# Designing a minibinder for a Vibrio YhcH/YjgK/YiaL family protein

The target is a YhcH/YjgK/YiaL family protein from Vibrio.

Target sequence: MIYGHIQHHNVNQYLPKPILRCLDYLQTVDLMELEVGQHIIDGDDIFANVMEFNTAPAESKQAEVHQDYLDIQCLIYGEERIQFCNESSKNLPATDYDAENDFFLVGNMTDASEVVLQPGMFAVFFPGEPHKPGCEIAQPEKLKKVVVKLHKRLLAN

Starting binder, the first template: GINRAALAKAQRQAVRRLYRIHPSFPALAERLEALADNVDDLDHDEFDDALSPFGIGVHLEEDGDGLRLIVITGSRNYYFDSDDDDDDQ

The two are predicted to dock like this:
């Protein structure tokens, strides 16, 4: 898990090159004008899902795990709480793996931590890391975010 | 105006997909069962309102030949086109 801000170039320069490429996309496009939906960046290896929705109580949501793609979640406007934990055998799958959408859900997260995203902040979740995005801070609020999906094979090579 | 039959079809497909994804989450499953009974009568805003307590958003795109619902779970987008087959999953 990585937590940062797309404008913090002095810190971000130490990140793996495929992640830096995703951050460069986020710095180059007009985020406020980016349309809700999918945007292809590099075939099936890198694409973006742009979202607008209301946050909800953490207890009303389920955490998920990916196997093939990293999430680079960047907030455009609003506020978002994301709960997460380390990979553990104690975090039992609640569903079978959905290969088409690269996820399964978990029942509970053991030893969970959280981050709060402000506009321009990002979080990276690696394959295997449970995370529950879209959680409200104090009350439901509308947000806009982009989730860049980065295939793990780009980091292996 | 919006094509009501196309909207109802896309919303039914969305309810079925969400139910298949979240079978172990009773509160959402109950909401989806209730929606299945009356989703044909809902505008897209009413459908969005019904799902927003669970952090699920609904976005409607219209084009000249049809419409698309984008269902947003906070981690993923799911797409439902009005001209898709009304079969399964």
């Amino acid at each position: 898990m990585i937590y940062g801000h797309i404008q913090h170039h002095n810190v971000n320069q130490y990140l793996p090159k495929p992640i830096l490429r995703c951050l460069d996309y986020l710095q180059t496009v007009d985020l406020m004008e980016l349309e809700v939906g999918q945007h292809i960046i590099d075939g099936d290896d890198i694409f973006a899902n742009v979202m607008e929705f209301n946050t909800a109580p953490a207890e009303s949501k389920q955490a998920e795990v990916h196997q093939d793609y990293l999430d680079i979640q960047c907030l455009i406007y609003g506020e978002e709480r994301i709960q997460f934990c380390n990979e553990s055998s104690k975090n039992l799958p609640a569903t079978d793996y959905d290969a088409e959408n690269d996820f399964f859900l978990v029942g509970n997260m053991t030893d969970a931590s959280e981050v709060v995203l402000q506009p321009g902040m990002f979080a990276v979740f690696f394959p295997g890391e449970p995370h529950k995005p879209g959680c409200e801070i104090a009350q439901p609020e509308k947000l806009k975010k982009v989730v860049v999906k980065l295939h793990k094979r780009l980091l292996a090579n | 105006g919006i094509n009501r039959a196309a909207l109802a079809k896309a919303q039914r497909q969305a309810v079925r997909r969400l139910y298949r994804i979240h079978p172990s989450f009773p509160a959402l499953a109950e909401r989806l069962e209730a929606l299945a009974d009356n989703v044909d009568d809902l505008d897209h805003d009413e459908f969005d309102d019904a799902l927003s307590p669970f952090g699920i958003g609904v976005h409607l795109e219209e084009d000249g030949d049809g419409l698309r619902l984008i269902v947003i779970t906070g981690s993923r987008n799911y797409y439902f086109d009005s001209d898709d087959d009304d079969d399964d999953q």

Nothing here is measured; every structure and outcome is predicted.

## Strand 1, helix 3 and strand 3

Binder Gly57, in strand 1, just grazes target Phe53. Would you expect G57F to loosen the binder's hold?

Yes, the predicted hold loosens greatly. No reliable bound arrangement emerges, so contacts cannot explain why, but there may be no room for a ring here. The template stays.

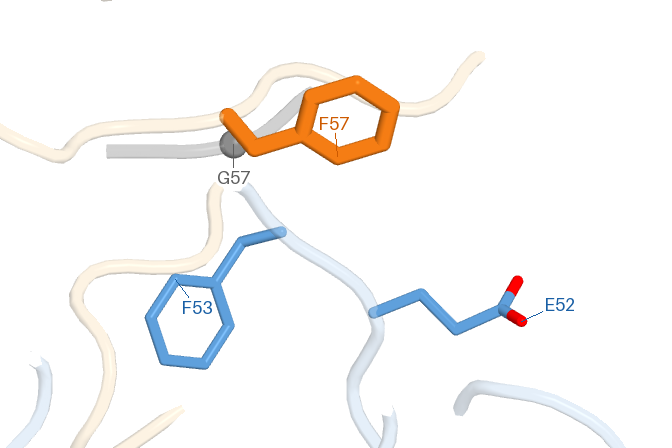
G57F with target Glu52 and Phe53, showing the old side chain in gray, the new in orange and target residues in blue. In every panel, a dashed line is a polar contact in that particular model; the description keeps to bonds found in a majority of the models.

Binder Ser52, in helix 3, lightly brushes target Asn54 and Ala56. Evaluate S52D: better binder, worse binder, or equivalent?

About equivalent, as modelled. The aspartate hydrogen-bonds to target Asn54, perhaps gaining little over its bonds to water. The replacement is not kept.

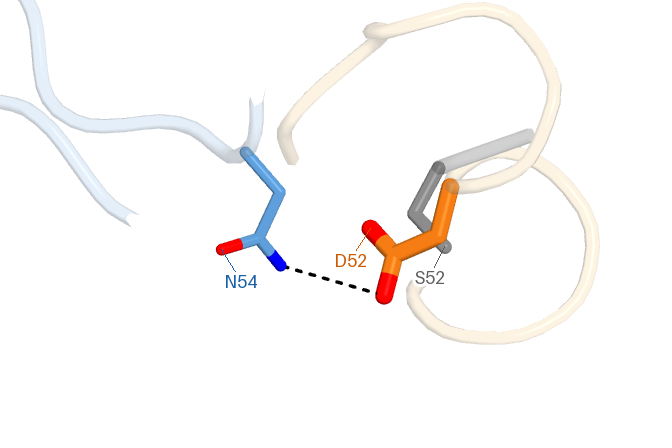
S52D beside target Asn54.

Binder Arg76, in strand 3, lies against target Asn101 and Phe103, hydrogen-bonds to the Asn101 backbone, and sits near the like charge of target Lys149. Where does R76Q belong: stronger binder, weaker binder, or no change?

Essentially no change is predicted. Glutamine keeps the hydrogen bond but not the packing, and binder Phe25 leaves target Lys61. Relief from charge repulsion may offset the lost contact. The template stands.

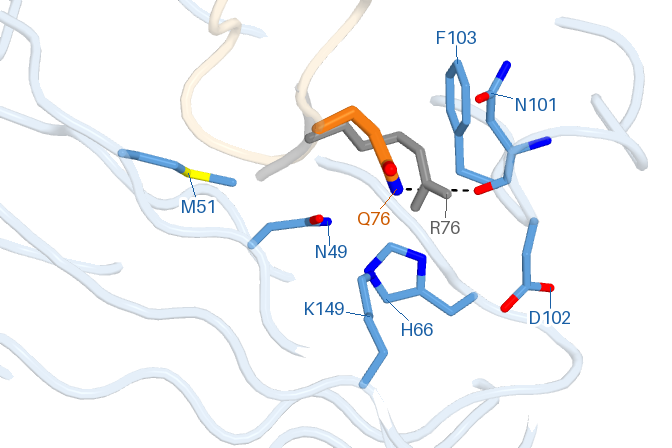
R76Q with target Asn101, Phe103 and Lys149.

G57H puts histidine at the strand 1 glycine that skims target Phe53. Does this design gain or lose affinity compared with the template?

It loses a great deal of predicted affinity and is dropped. Histidine does rest against target Phe53, but binder His22 leaves target Leu105, and binder Gly55 and Arg76 lose their hydrogen bonds to target Lys61 and Asn101, respectively. As with phenylalanine, bulk here probably prevents a close approach.

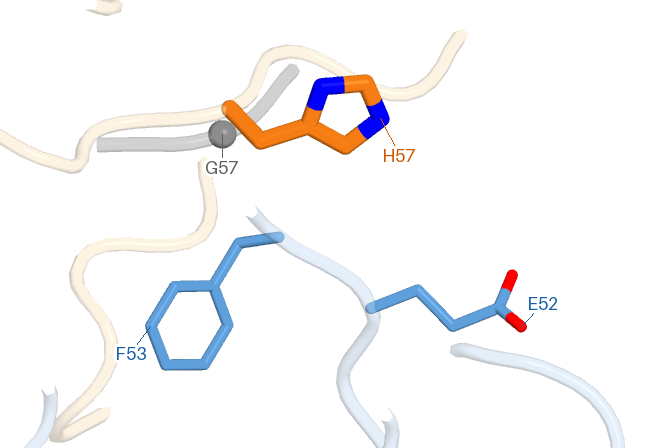
G57H with target Glu52 and Phe53.

R76L places leucine where the binder's arginine contacts target Asn101 and Phe103, close to target Lys149. Is it harmful or helpful?

Helpful, by prediction, and R76L becomes the template. Leucine still packs against target Asn101 and Phe103. Neighboring binder Ser75 gains hydrogen bonds to target Asn49, Glu64 and His66, while the backbones of binder Gly55 and Gly74 lose theirs to target Lys61 and Lys145. Unlike glutamine, leucine removes the charge while preserving packing, which may help the adjacent loop settle.

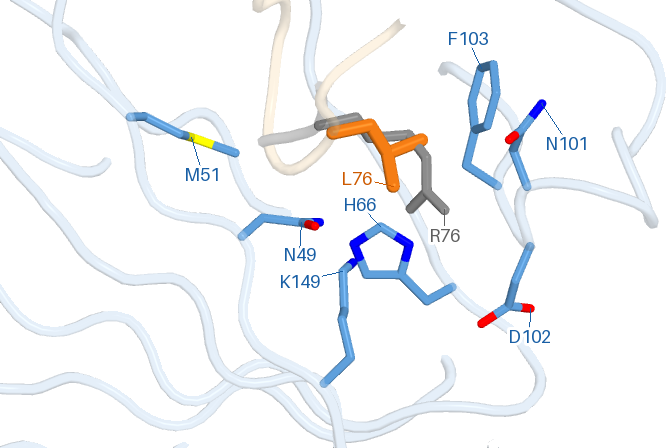
R76L with target Asn49, His66, Asn101, Phe103 and Lys149.

## The loops and strand 2

Binder Gly55, in a loop, now makes only glancing contact with target Phe53, Asn54, Ala56 and Lys61. Would you expect G55R to loosen the hold?

Yes, the computed hold is far looser, and no dependable placement of the binder results. Arginine may be too large, or the loop may need glycine's backbone freedom. The template keeps Gly55.

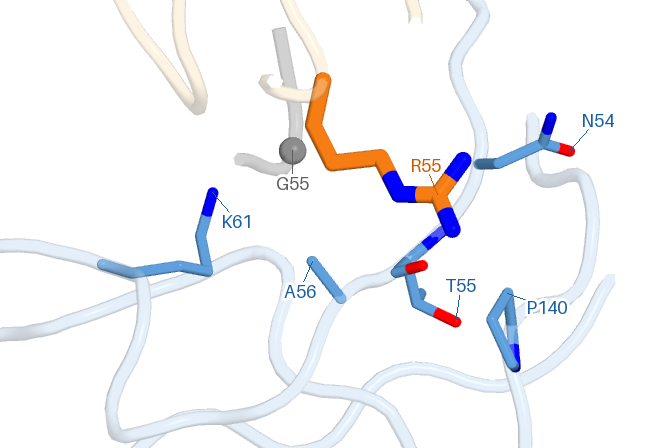
G55R with target Asn54, Ala56 and Lys61.

Binder Ser24, in the loop after helix 1, hydrogen-bonds to the backbone of target Ala94. Does S24A make a better, worse or equivalent binder?

A worse one, as predicted here, so serine stays. Alanine touches target Ala94 but has no hydroxyl to offer, which suggests that a small polar side chain suits this spot.

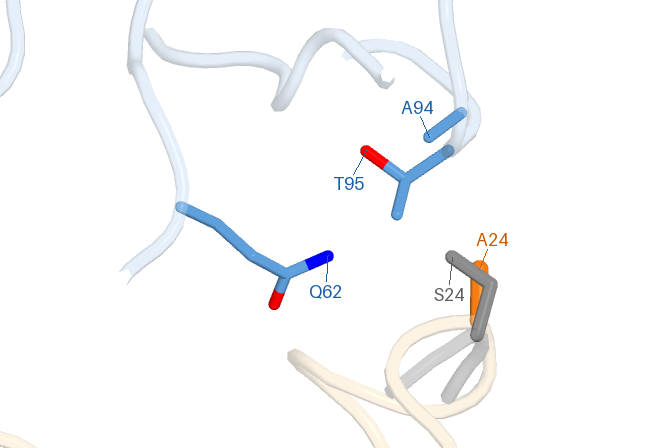
S24A with target Gln62, Ala94 and Thr95.

Binder Ile72, in strand 2, nestles against target Met51 and Phe53. Which bin takes I72N: stronger, weaker, or no change?

Weaker, in the prediction. Asparagine keeps contact with target Met51 and hydrogen-bonds to the backbone of target Glu52, but gives up Phe53. Binder residues 73 to 75 gain hydrogen bonds, while binder Pro23 and Pro53 lose contacts with target Thr95 and Ser60. The new polar bonds seem poor compensation for a nonpolar side chain on a hydrophobic patch. Isoleucine stays.

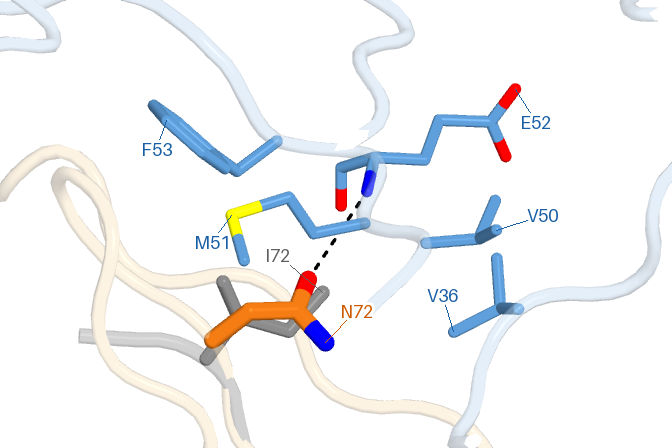
I72N with target Met51, Glu52 and Phe53.

## Strand 3 and the loop after helix 1

Binder Asn77, in strand 3, hydrogen-bonds to the backbone of target Val50 and leans on target Met51. Does N77L gain or lose affinity relative to the template?

It gains predicted affinity, making R76L+N77L the template. Leucine lies against target Gly37, Gln38 and Asn49 instead. Binder Tyr78 takes over from Leu76 at target Asn101, and binder Tyr79 leaves target Gly37. Even polar residues offer carbon surfaces, and covering these plausibly outweighs the lost hydrogen bond.

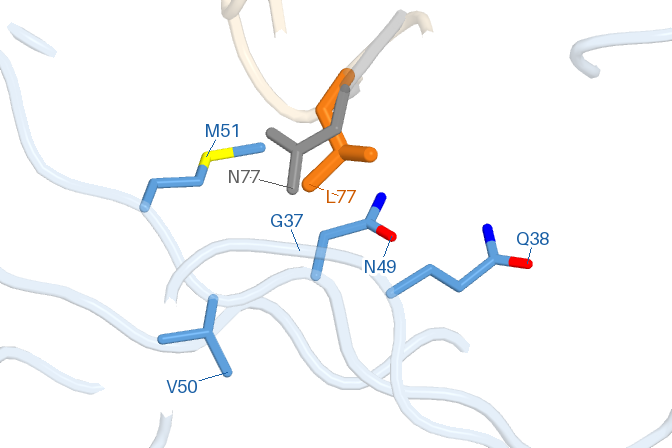
N77L with target Gly37, Gln38, Asn49, Val50 and Met51.

Binder Phe25 reaches from its loop across target Ser60, Lys61 and Gln62. Is F25H harmful or helpful?

Neither, the prediction suggests. Histidine stays against target Gln62 and hydrogen-bonds to the backbone of target Ser60, apparently an even trade for its reduced packing. The template is unchanged.

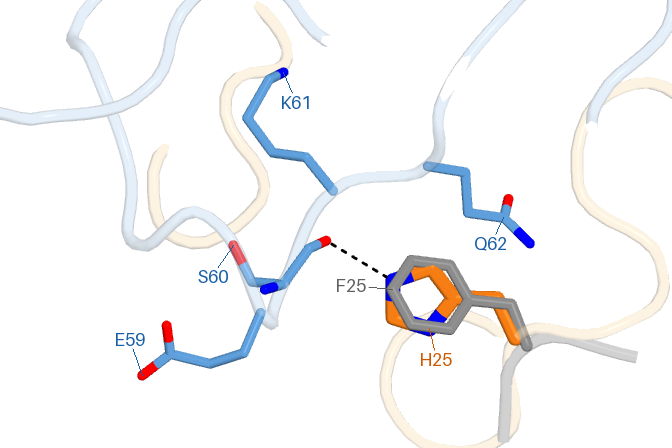
F25H with target Ser60, Lys61 and Gln62.

Binder Leu76 now rests on target Phe103. Would you expect L76R, which restores the starting residue, to loosen the hold?

No, the modelled hold is about the same. Arginine keeps the Phe103 contact and forms a salt bridge with target Glu64, absent in the starting design. With Leu77 alongside, its charge seems to find a partner, so leucine's earlier advantage appears to depend on context. The template retains Leu76.

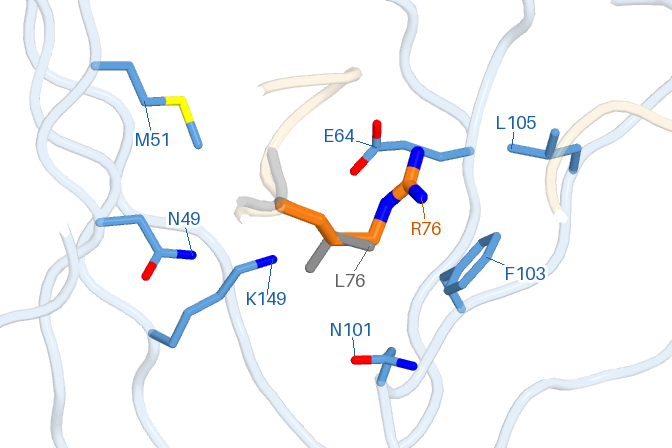
L76R with target Glu64, Phe103 and Lys149.

Binder His22, in the loop after helix 1, hydrogen-bonds to target Gln62 and sits against target Leu105. Evaluate H22L: better, worse, or equivalent?

Binding is predicted to be worse, and histidine stays. Leucine scarcely reaches either partner. Binder Ser24 picks up a hydrogen bond to target Gln62, but binder Ile21 and Pro23 come away from target Phe103 and Thr95. Histidine's ability to both pack and hydrogen-bond probably positions this whole stretch.

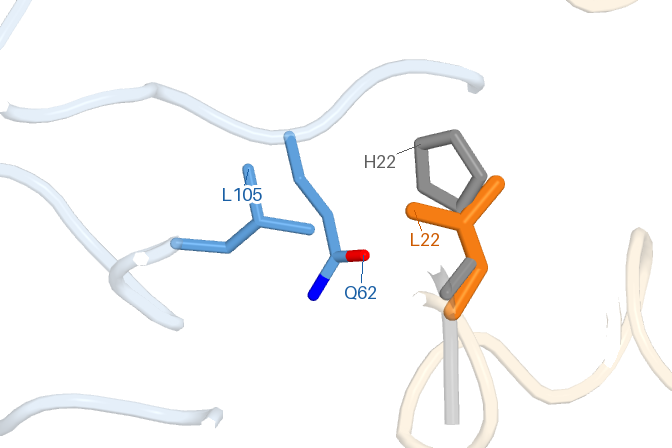
H22L with target Gln62 and Leu105.

Binder Tyr78, in strand 3, lies against target Asn101. How would you sort Y78S: stronger, weaker, or no change?

Weaker, as computed, so it is set aside. Serine makes no lasting target contact, and binder Pro23 loses target Thr95. A new salt bridge from binder Arg17 to target Asp98 does not make up the difference. The tyrosine's reach likely matters.

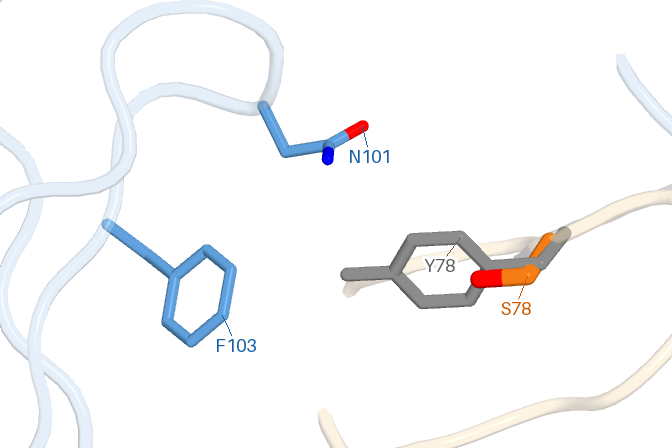
Y78S with target Asn101 and Phe103.

## Strand 1 and the loop near target Ala94

Binder Glu62, in strand 1, has no consistent contact with the target. Does E62Q gain or lose affinity?

Neither; predicted affinity is roughly conserved. Glutamine finds no steady partner either, so the charge here probably matters little. The replacement is not carried forward.

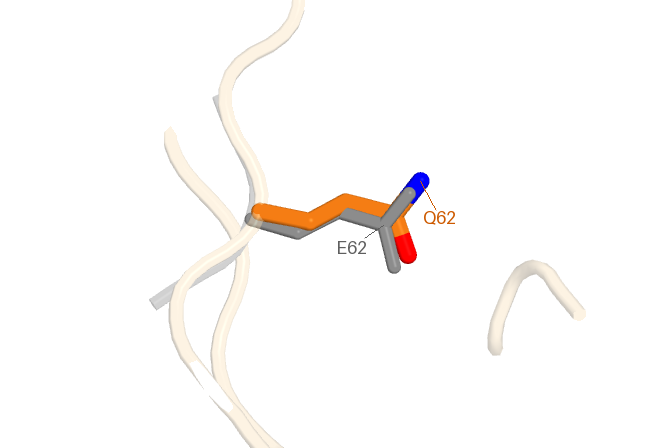
E62Q, with no target residue near enough to draw.

In the present template, binder Ser24 no longer holds a steady target contact. Is S24T harmful or helpful?

Neither, according to the prediction, and serine remains. Threonine hydrogen-bonds to the backbone of target Ala94 without a clear benefit. A hydroxyl seems to suit this position, though that bond alone does not explain the outcomes here.

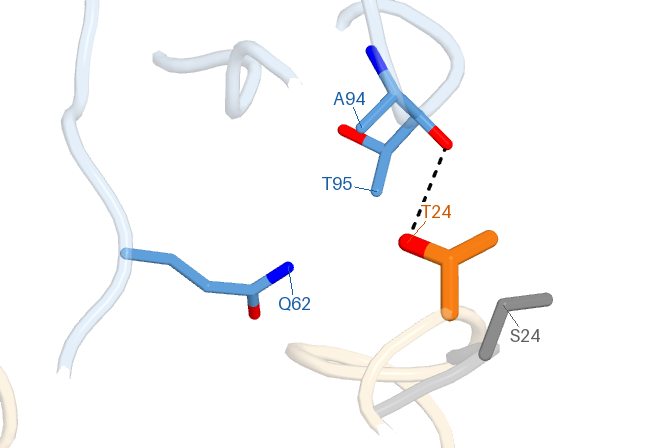
S24T with target Gln62, Ala94 and Thr95.

## The whole interface

The best design is R76L+N77L, predicted to bind far better than the start, with a confidently modelled interface.

Final sequence: GINRAALAKAQRQAVRRLYRIHPSFPALAERLEALADNVDDLDHDEFDDALSPFGIGVHLEEDGDGLRLIVITGSLLYYFDSDDDDDDQ

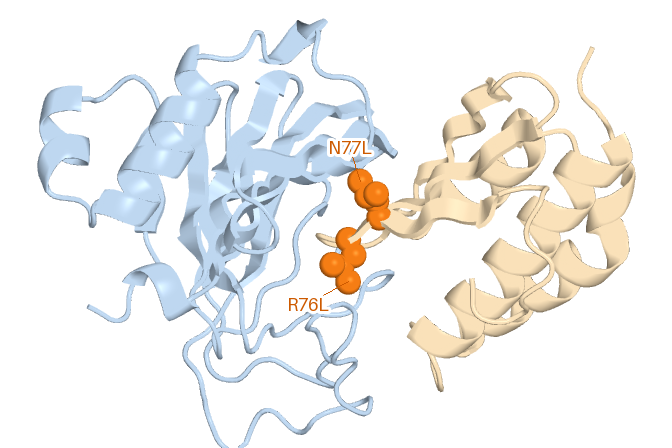
The final complex, with the target pale blue, the binder pale orange and the R76L+N77L side chains as orange spheres.

The predictions favor nonpolar packing from the binder's strands 2 and 3: Ile72 on target Met51 and Phe53, Leu76 on target Phe103, Leu77 on target Gly37, Gln38 and Asn49, and the large Tyr78 ring on target Asn101. Arginine serves about equally at binder position 76 when it pairs with target Glu64.

In the binder's loops, they favor histidine at 22, against target Gln62 and Leu105, and a small hydroxyl-bearing residue at 24, while accepting phenylalanine or histidine at 25. Binder Ser75 supplies a hydrogen-bond network, although no replacement tests it.

Above all, the predictions argue against bulky side chains at binder Gly55 and Gly57. They also disfavor asparagine at binder position 72, serine at 78, leucine at 22 and alanine at 24, and they give little reason to expect improvement from an added hydrogen bond alone.